The target is a phage protein.

Target sequence: MNDVLEQRLAAKKRDLENQQEYFRIDMKNIEQSNYEDNAINALLYMKKLKTEIAELELVMQLKNTNEL

Starting antibody Fv, with heavy (H:) and light (L:) chains each numbered sequentially: VH: QVQLQESGPGLVKPSETLSLTCTVSGGSVTDSKYDNGWIRQPPGKGLEWIGSILGKERTRYNPSLKSRVTISVDTSKNQFSLKMNSMTAADTAVYYCAREQRAYYYPDVPSPFQNFFYWGQGTLVTVSS VL: QSALTQPPSVSGAPGQRVAISCTGSSAILLDEGFVHWYQQLPRTAPKLLIYGNDKRASGVPDRFSGSQSGTSASLVITGLQPEDEADYFCQSLDYNSYYTVFGTGTKVTVL

Predicted starting complex, target first:
């Protein structure tokens, strides 16, 4: 359903915002010995989320076009 | 090894403010691998997440409690704290501090985890007149 | 508002199998998030038992297992033992609002 796709898209966008925030905090708080690993992990997850968001947006765009 | 210990009053009068502190030992309160959180449990009942804080910066609160809850960090004492206004008898509970593991991405796992591995022993807070 | 519902209690004799369900109030709560399980022995803090739907925390016996499908998750205890008598809670993160949800809790009684 379109409602489920919209919910999934919103959830992934929210998760992307949280990973961006984690990355910002990692860079700001470089007092921890593993700050580089945390920042790299956040970037990897952001990359995965951006790909998934783009895919969901394409699917929703194609469905809207076919229905109109 | 990280340990958490709650401290604060066991008795609070109705309408007053609860203040609890969690002391972190064996690690840093600002460790970016963890959100620091508060969870409560009324006697004989279930667990209710109150809120969590990452470092000194990002707070998340249970929507049902948000209007009267503040979580903060004191880096000089390696502590994080809970302040809850307008206490009532319904707020009588065991209050736990806990650390929420940050959602780490792993290549072989579909989504990150965000679970509570470290818990304090809990402190009973009674609200009575 | 998201919720995780569990049966209030389950029981079994020593050696038997018990299962505890955890049902999400929305389709994406458990589908998009991982489910974690906690054991709470009497008068103690909760302890992480299962994380990431099906992974045992360190020191947890392999008679504890977890699974997730659709809007439901399950904790299974095989070879039930007297020390398994405890409260069990599921927990997940609602990625739409990014807040933590605990299940309603299940008391396991060993007969």
């Amino acid at each position: 359903m379109n409602d489920v796709l919209e919910q999934r898209l919103a959830a992934k966008k929210r998760d992307l915002e949280n990973q961006q925030e984690y990355f910002r905090i990692d860079m700001k708080n470089i007092e921890q010995s593993n700050y580089e690993d945390n920042a790299i992990n956040a970037l990897l997850y952001m990359k995965k989320l951006k790909t998934e968001i783009a895919e969901l947006e394409l699917v929703m765009q194609l469905k809207n076009t076919n229905e109109l | 090894q990280v340990q958490l210990q709650e401290s604060g009053p066991g008795l609070v009068k109705p309408s007053e403010t609860l203040s609890l502190t969690c002391t972190v030992s064996g690690g840093s309160v600002t460790d970016s691998k963890y959100d620091n959180g508060w969870i409560r449990q009324p006697p004989g009942k279930g667990l209710e997440w109150i809120g969590s804080i990452l470092g000194k910066e990002r707070t998340r609160y249970n929507p049902s409690l948000k209007s009267r809850v503040t979580i903060s960090v004191d880096t000089s004492k390696n502590q994080f704290s809970l302040k809850m206004n307008s206490m009532t008898a319904a707020d009588t509970a065991v209050y736990y501090c806990a650390r929420e593991q940050r959602a780490y991405y792993y290549p072989d796992v579909p989504s990150p985890f965000q679970n509570f591995f470290y818990w304090g022993q809990g402190t009973l807070v009674t609200v009575s007149s | 508002q998201s919720a995780l519902t569990q049966p209030p209690s389950v029981s079994g004799a020593p050696g038997q199998r018990v299962a505890i369900s955890c049902t999400g109030s929305s389709a994406i709560l458990l589908d998009e998030g991982f489910v974690h399980w906690y054991q709470q022995l009497p008068r103690t803090a909760p302890k992480l038992l299962i994380y990431g739907n099906d992974k045992r925390a360190s020191g947890v016996p392999d008679r504890f297992s977890g699974s997730q499908s659709g809007t439901s998750a399950s904790l299974v205890i095989t070879g039930l033992q007297p020390e398994d008598e405890a409260d069990y809670f599921c927990q997940s993160l609602d990625y739409n609002s990014y807040y933590t949800v605990f299940g309603t809790g299940t008391k396991v009684t060993v007969l």

All structures and binding outcomes here come from prediction, not experiment.

The first candidate, H:K33L+H:Y105P, was expected to bind about as well as the starting design, which remained the template. H:Y105 in CDR-H3 had packed against the target's L44, Y45 and K48 (target residues carry no prefix) and hydrogen-bonded to N41 through its backbone. Proline kept none of this. H:33 stayed marginal, while H:D35 gained packing on Y22.

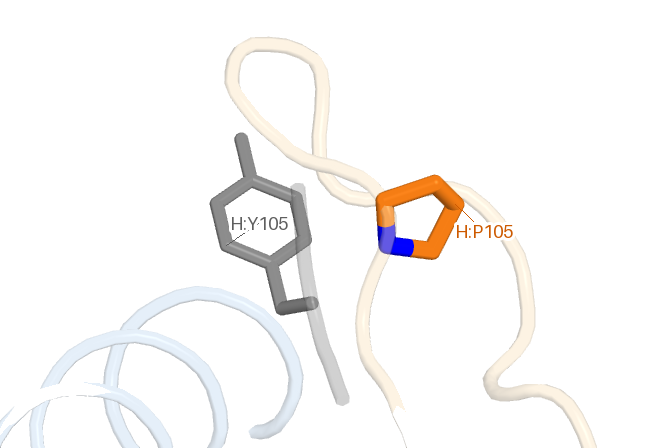
H:Y105P, with the old binder overlaid on the new pose, old side chain gray, new orange, and no target residue (otherwise blue) near enough to draw. Dashes in these pictures mark polar contacts in a single prediction; only those that persist from model to model count as bonds in the text.

H:D31N was expected to be a weaker binder. The CDR-H1 aspartate had only grazed Q32, yet the asparagine variant could not be placed confidently. Its charge may have mattered, but the contacts did not explain the loss.

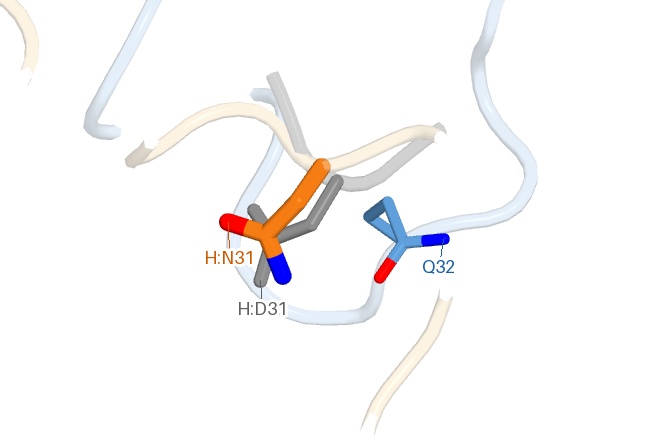
H:D31N near Q32, overlaid on the template's pose.

H:P112R left predicted binding about level and was not kept. The proline's packing on Y45 disappeared, and arginine found no lasting partner. L:I28 also lost Q7 and L:Y95 lost D15, suggesting that these contacts were dispensable.

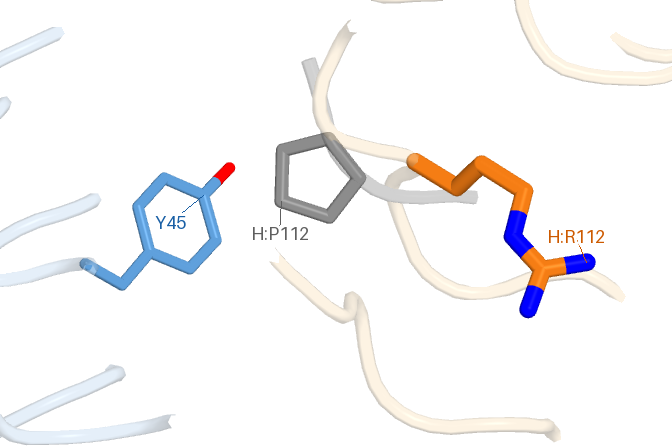
H:P112R beside Y45.

With H:Y104P+L:Y98V, a weaker binder was expected. H:Y104 had rested on N41, while L:Y98 in CDR-L3 had packed on R14, D15 and N18 and hydrogen-bonded to D15. No reliable pose emerged, and either tyrosine's removal could have been responsible.

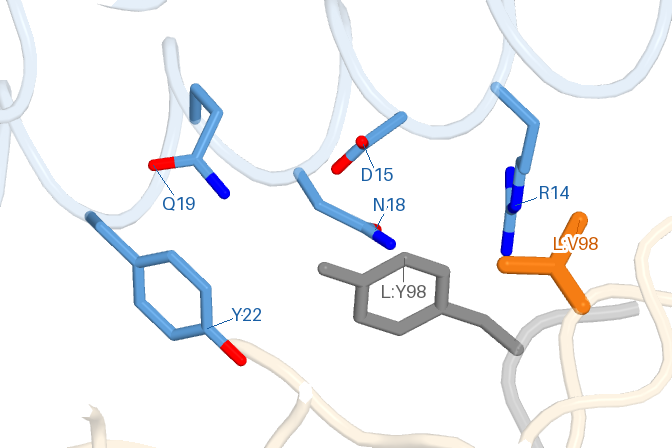
L:Y98V with R14, D15, N18, Q19 and Y22.

H:R102V was also expected to be a weaker binder. This CDR-H3 arginine had packed on Y22, formed a salt bridge with D26 and hydrogen-bonded to the N38 backbone. Valine has neither the reach nor the charge for that, which probably explained why the pose became uncertain.

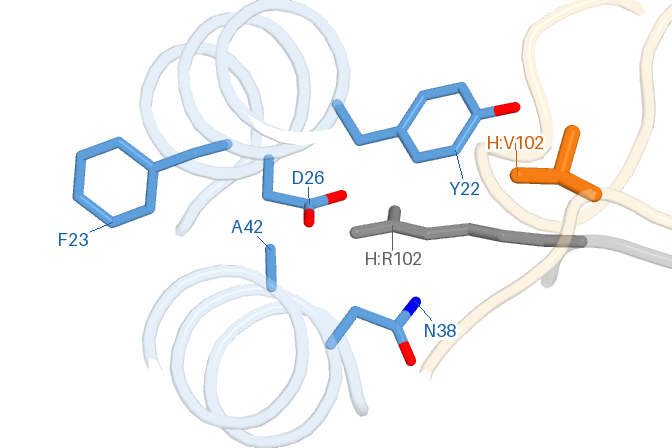
H:R102V with Y22, F23, D26, N38 and A42.

For H:L54V+H:Q114P, the prediction was essentially unchanged binding, and the template stood. The smaller valine in CDR-H2 still covered Y22 and I25. Proline gave up the glutamine's hydrogen bond to Y22, while H:D35 gained packing on that ring, possibly compensating.

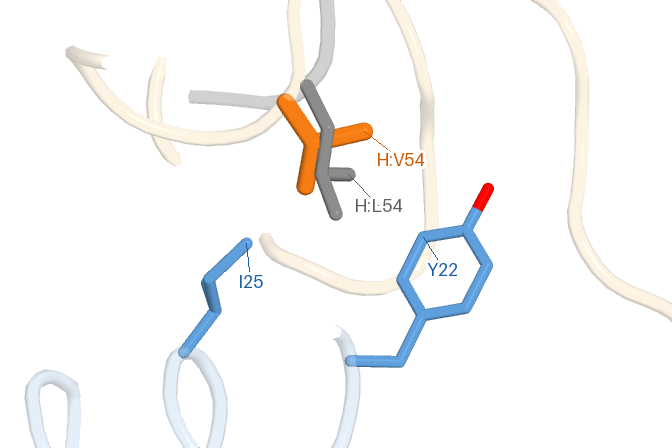
H:L54V beside Y22 and I25.

H:R102M+L:I28L gave a candidate expected to be a weaker binder, with no dependable pose. Methionine is long but cannot form the salt bridge to D26, which fitted the valine result. However, L:I28 had packed on Q7 and R8, so its replacement may have contributed.

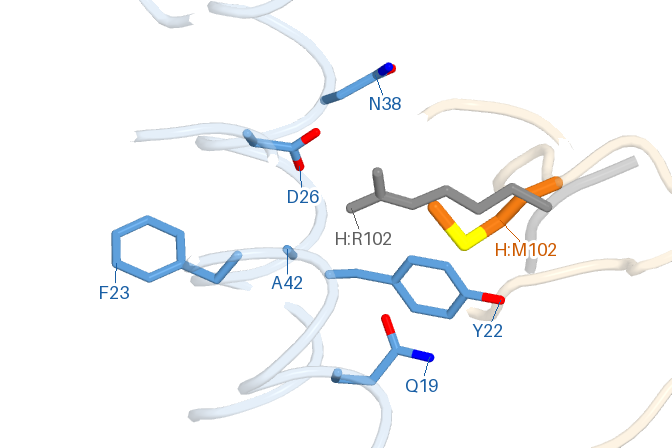
H:R102M with Q19, Y22, F23, D26, N38 and A42.

A weaker binder was expected from H:D35R+L:Y98L, whose placement was unresolved. H:D35 had only brushed Y22, and arginine reversed its charge while adding bulk. Leucine at L:98 could not supply the tyrosine's hydrogen bond to D15. The two effects could not be separated.

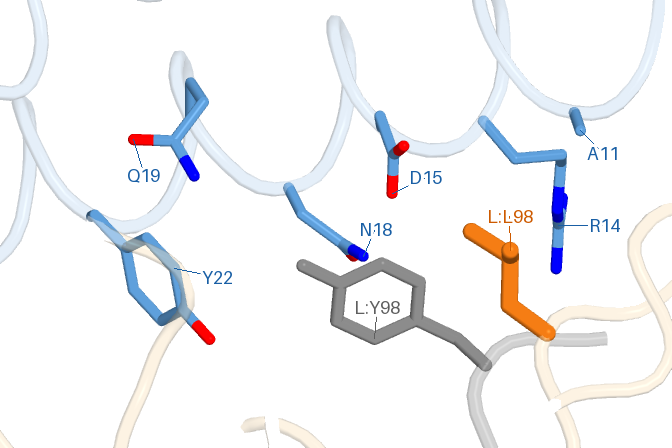
L:Y98L with A11, R14, D15, N18, Q19 and Y22.

H:R58L+H:R60N was expected to be a weaker binder and yielded no trustworthy pose. H:R58 had hydrogen-bonded to N18 and packed on N18 and E21, a polar patch that leucine would suit poorly. H:R60 had no steady contact, but this edit too removed a positive charge from CDR-H2.

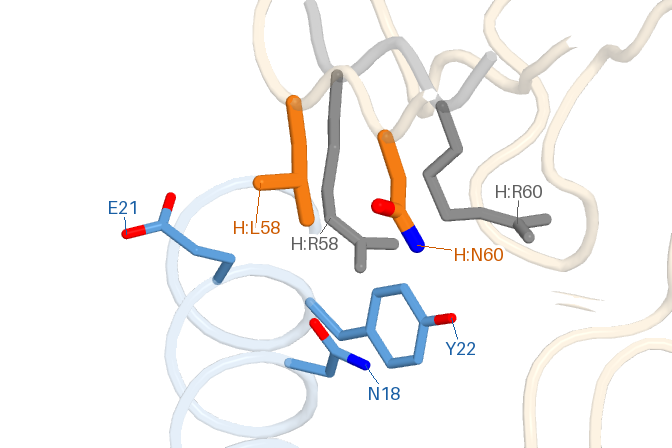
H:R58L+H:R60N with N18, E21 and Y22.

H:Y105I was expected to be a stronger binder and became the template. Isoleucine held none of the tyrosine's contacts steadily in this model. Instead, H:V109 packed on K48 and H:P110 on N41 and L44, while H:S32 and H:R102 lost their hydrogen bonds to N38. The benefit may have come from CDR-H3 settling differently. Proline had also shed those contacts, in a pair that brought no gain, so removing the ring was probably not the whole explanation.

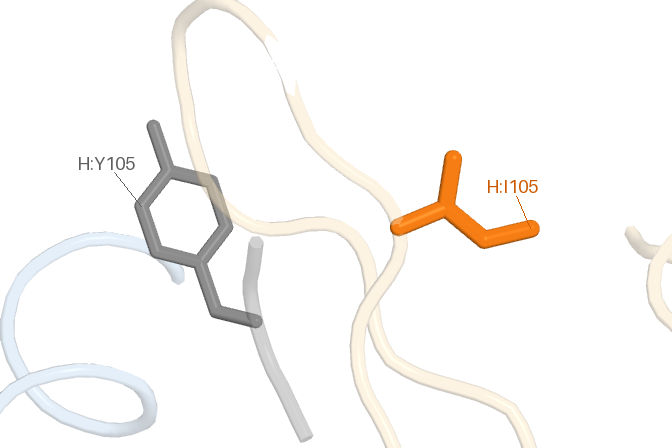
H:Y105I, with the old binder overlaid on the new pose and no target residue near enough to draw.

H:Y104R+L:Y98R was expected to be a far weaker binder. In the template, H:Y104 lay on N41, and L:Y98 packed on R14, D15 and N18 with hydrogen bonds to D15 and Q19. The variant could not be docked with confidence. Arginine might have paired with D15, but it also risked repulsion from R14, and the H:104 edit confounded the result.

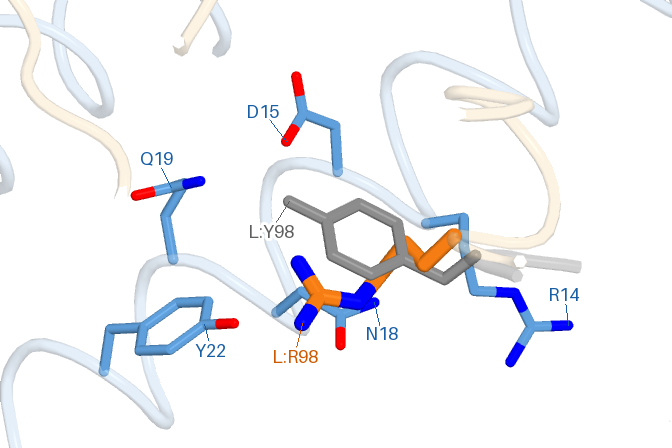
L:Y98R with R14, D15, N18, Q19 and Y22, overlaid on the template's pose.

From H:D35Y+H:E57Y, a stronger binder was expected, and both edits were carried forward. H:Y35 kept the packing and hydrogen bond that the aspartate had by then made with Y22. H:Y57 traded salt bridges with R24 and K28 for packing on I25, K28 and N29, plus hydrogen bonds to N29 and the K28 backbone.

Nearby, H:T30 gained hydrogen bonds to N29 and Q32, and H:D31 packed on Q32, although H:L54 lost I25, H:V109 lost K48 and H:P110 lost N41. A closer fit where the target's helix ends plausibly helped, but neither edit was tested alone.

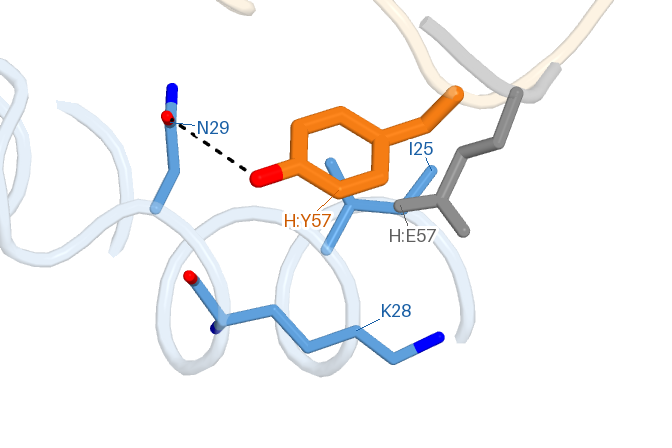
H:E57Y with I25, K28 and N29, the old binder overlaid on the new pose.

H:S32Y was expected to be a weaker binder. Serine had hydrogen-bonded to D26 and N29, whereas tyrosine only packed on I25, N29 and Q32. The H:T30 backbone bond shifted from N29 to Q32, H:D31 lost Q32 and H:Y57 lost its packing on N29. The ring probably crowded a site suited to a small polar group.

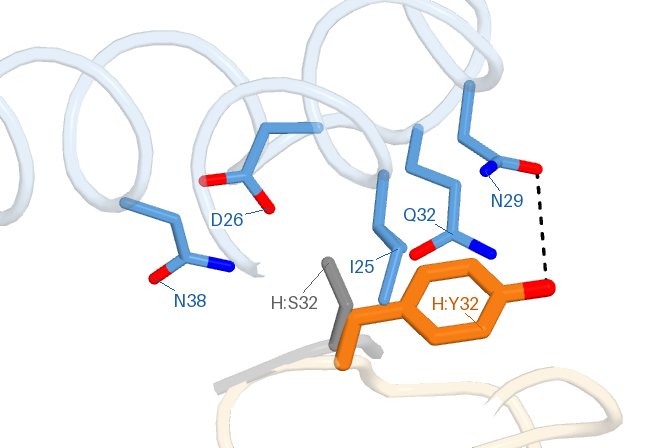
H:S32Y with I25, D26, N29, Q32 and N38.

The candidate H:F113W+L:Y95R was expected to be a far weaker binder. Neither side chain at H:113 touched the target steadily. L:R95 kept the backbone hydrogen bond to R14 and exchanged packing on A11 for a salt bridge with D15. These contacts did not account for so large a drop, though neighboring K12 and R14 may have disfavored the added charge.

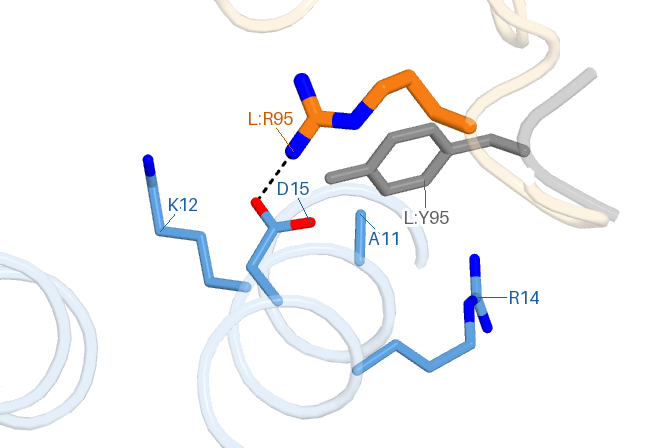
L:Y95R with A11, K12, R14 and D15.

H:A103P+L:K55E, expected to be a stronger binder, became the template. Proline preserved the backbone hydrogen bond to Q19 and added packing on Y22, and it may have stiffened CDR-H3. H:I105 lost packing it had picked up on K48. L:55 made no steady contact before or after, but an indirect charge effect could not be excluded.

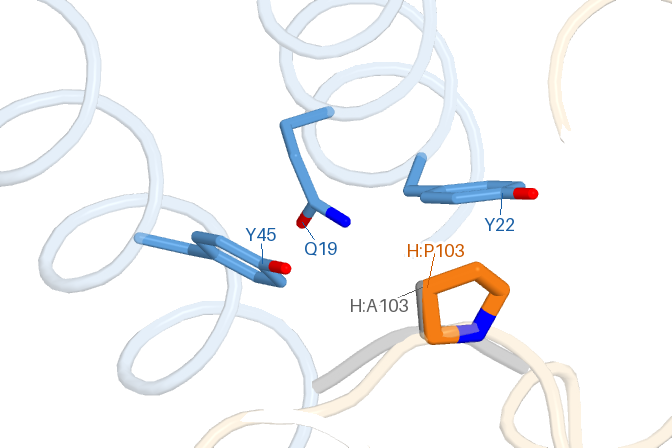
H:A103P with Q19, Y22 and Y45.

H:D31N+L:Y95R was expected to be a far weaker binder, and its pose was uncertain. H:D31 now packed on Q32 and hydrogen-bonded to N34 and N38, while L:Y95 only skimmed D15. Each edit had appeared in an earlier unfavorable candidate, so both may have contributed.

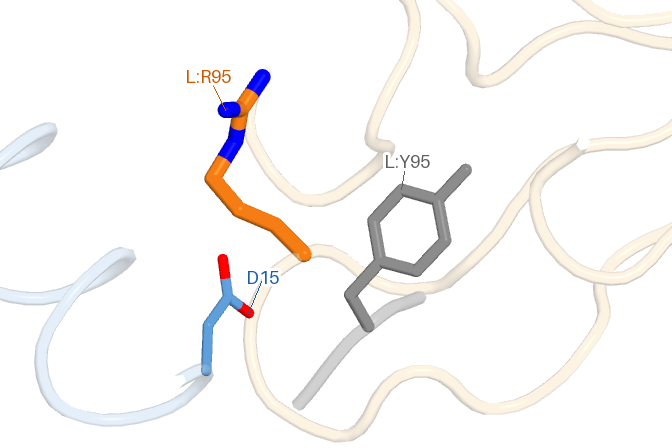
L:Y95R near D15, overlaid on the template's pose.

The best design carried H:D35Y+H:E57Y+H:A103P+H:Y105I+L:K55E. It was expected to be a far stronger binder than the start, and its interface was modelled with confidence.

Final sequence: VH: QVQLQESGPGLVKPSETLSLTCTVSGGSVTDSKYYNGWIRQPPGKGLEWIGSILGKYRTRYNPSLKSRVTISVDTSKNQFSLKMNSMTAADTAVYYCAREQRPYIYPDVPSPFQNFFYWGQGTLVTVSS VL: QSALTQPPSVSGAPGQRVAISCTGSSAILLDEGFVHWYQQLPRTAPKLLIYGNDERASGVPDRFSGSQSGTSASLVITGLQPEDEADYFCQSLDYNSYYTVFGTGTKVTVL

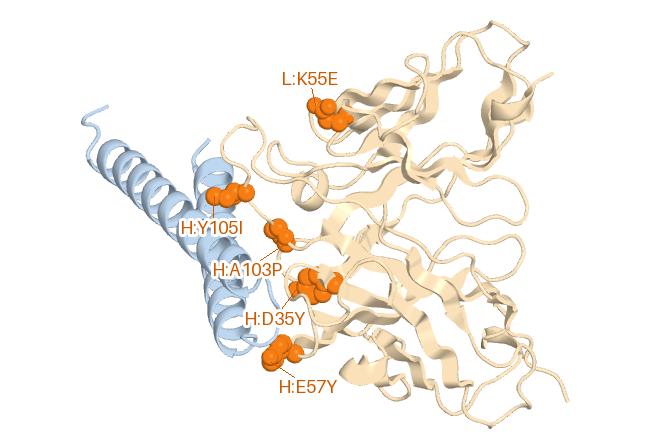
The final complex, target pale blue and binder pale orange, with side chains changed from the start as orange spheres.

The predictions favored an interface centered on the target's Y22, surrounded by H:Y35, H:L54, H:P103 and H:R102, with that arginine also reaching D26 and the N38 backbone. Around N29, Q32 and N34, they favored small polar side chains at H:T30, H:D31 and H:S32, beside an aromatic H:Y57 on I25 and K28. H:Y104 met N38 and N41, and hydrophobic H:I105 finally packed on L44 and Y45. H:R58 lay against E21 and L:Y98 against N18, while acidic L:D31 and L:E32 paired with R8 and K12, although those acids were never varied.

Single edits argued against valine at H:102, asparagine at H:31 and a bulky ring at H:32. Paired edits argued, less conclusively, against arginine at L:95 and against replacing H:R58, H:Y104 or L:Y98. H:54, H:112 and H:114 appeared more tolerant. Overall, the predictions favored adding packing around Y22 and the helix end while preserving the polar contacts to D26 and N29.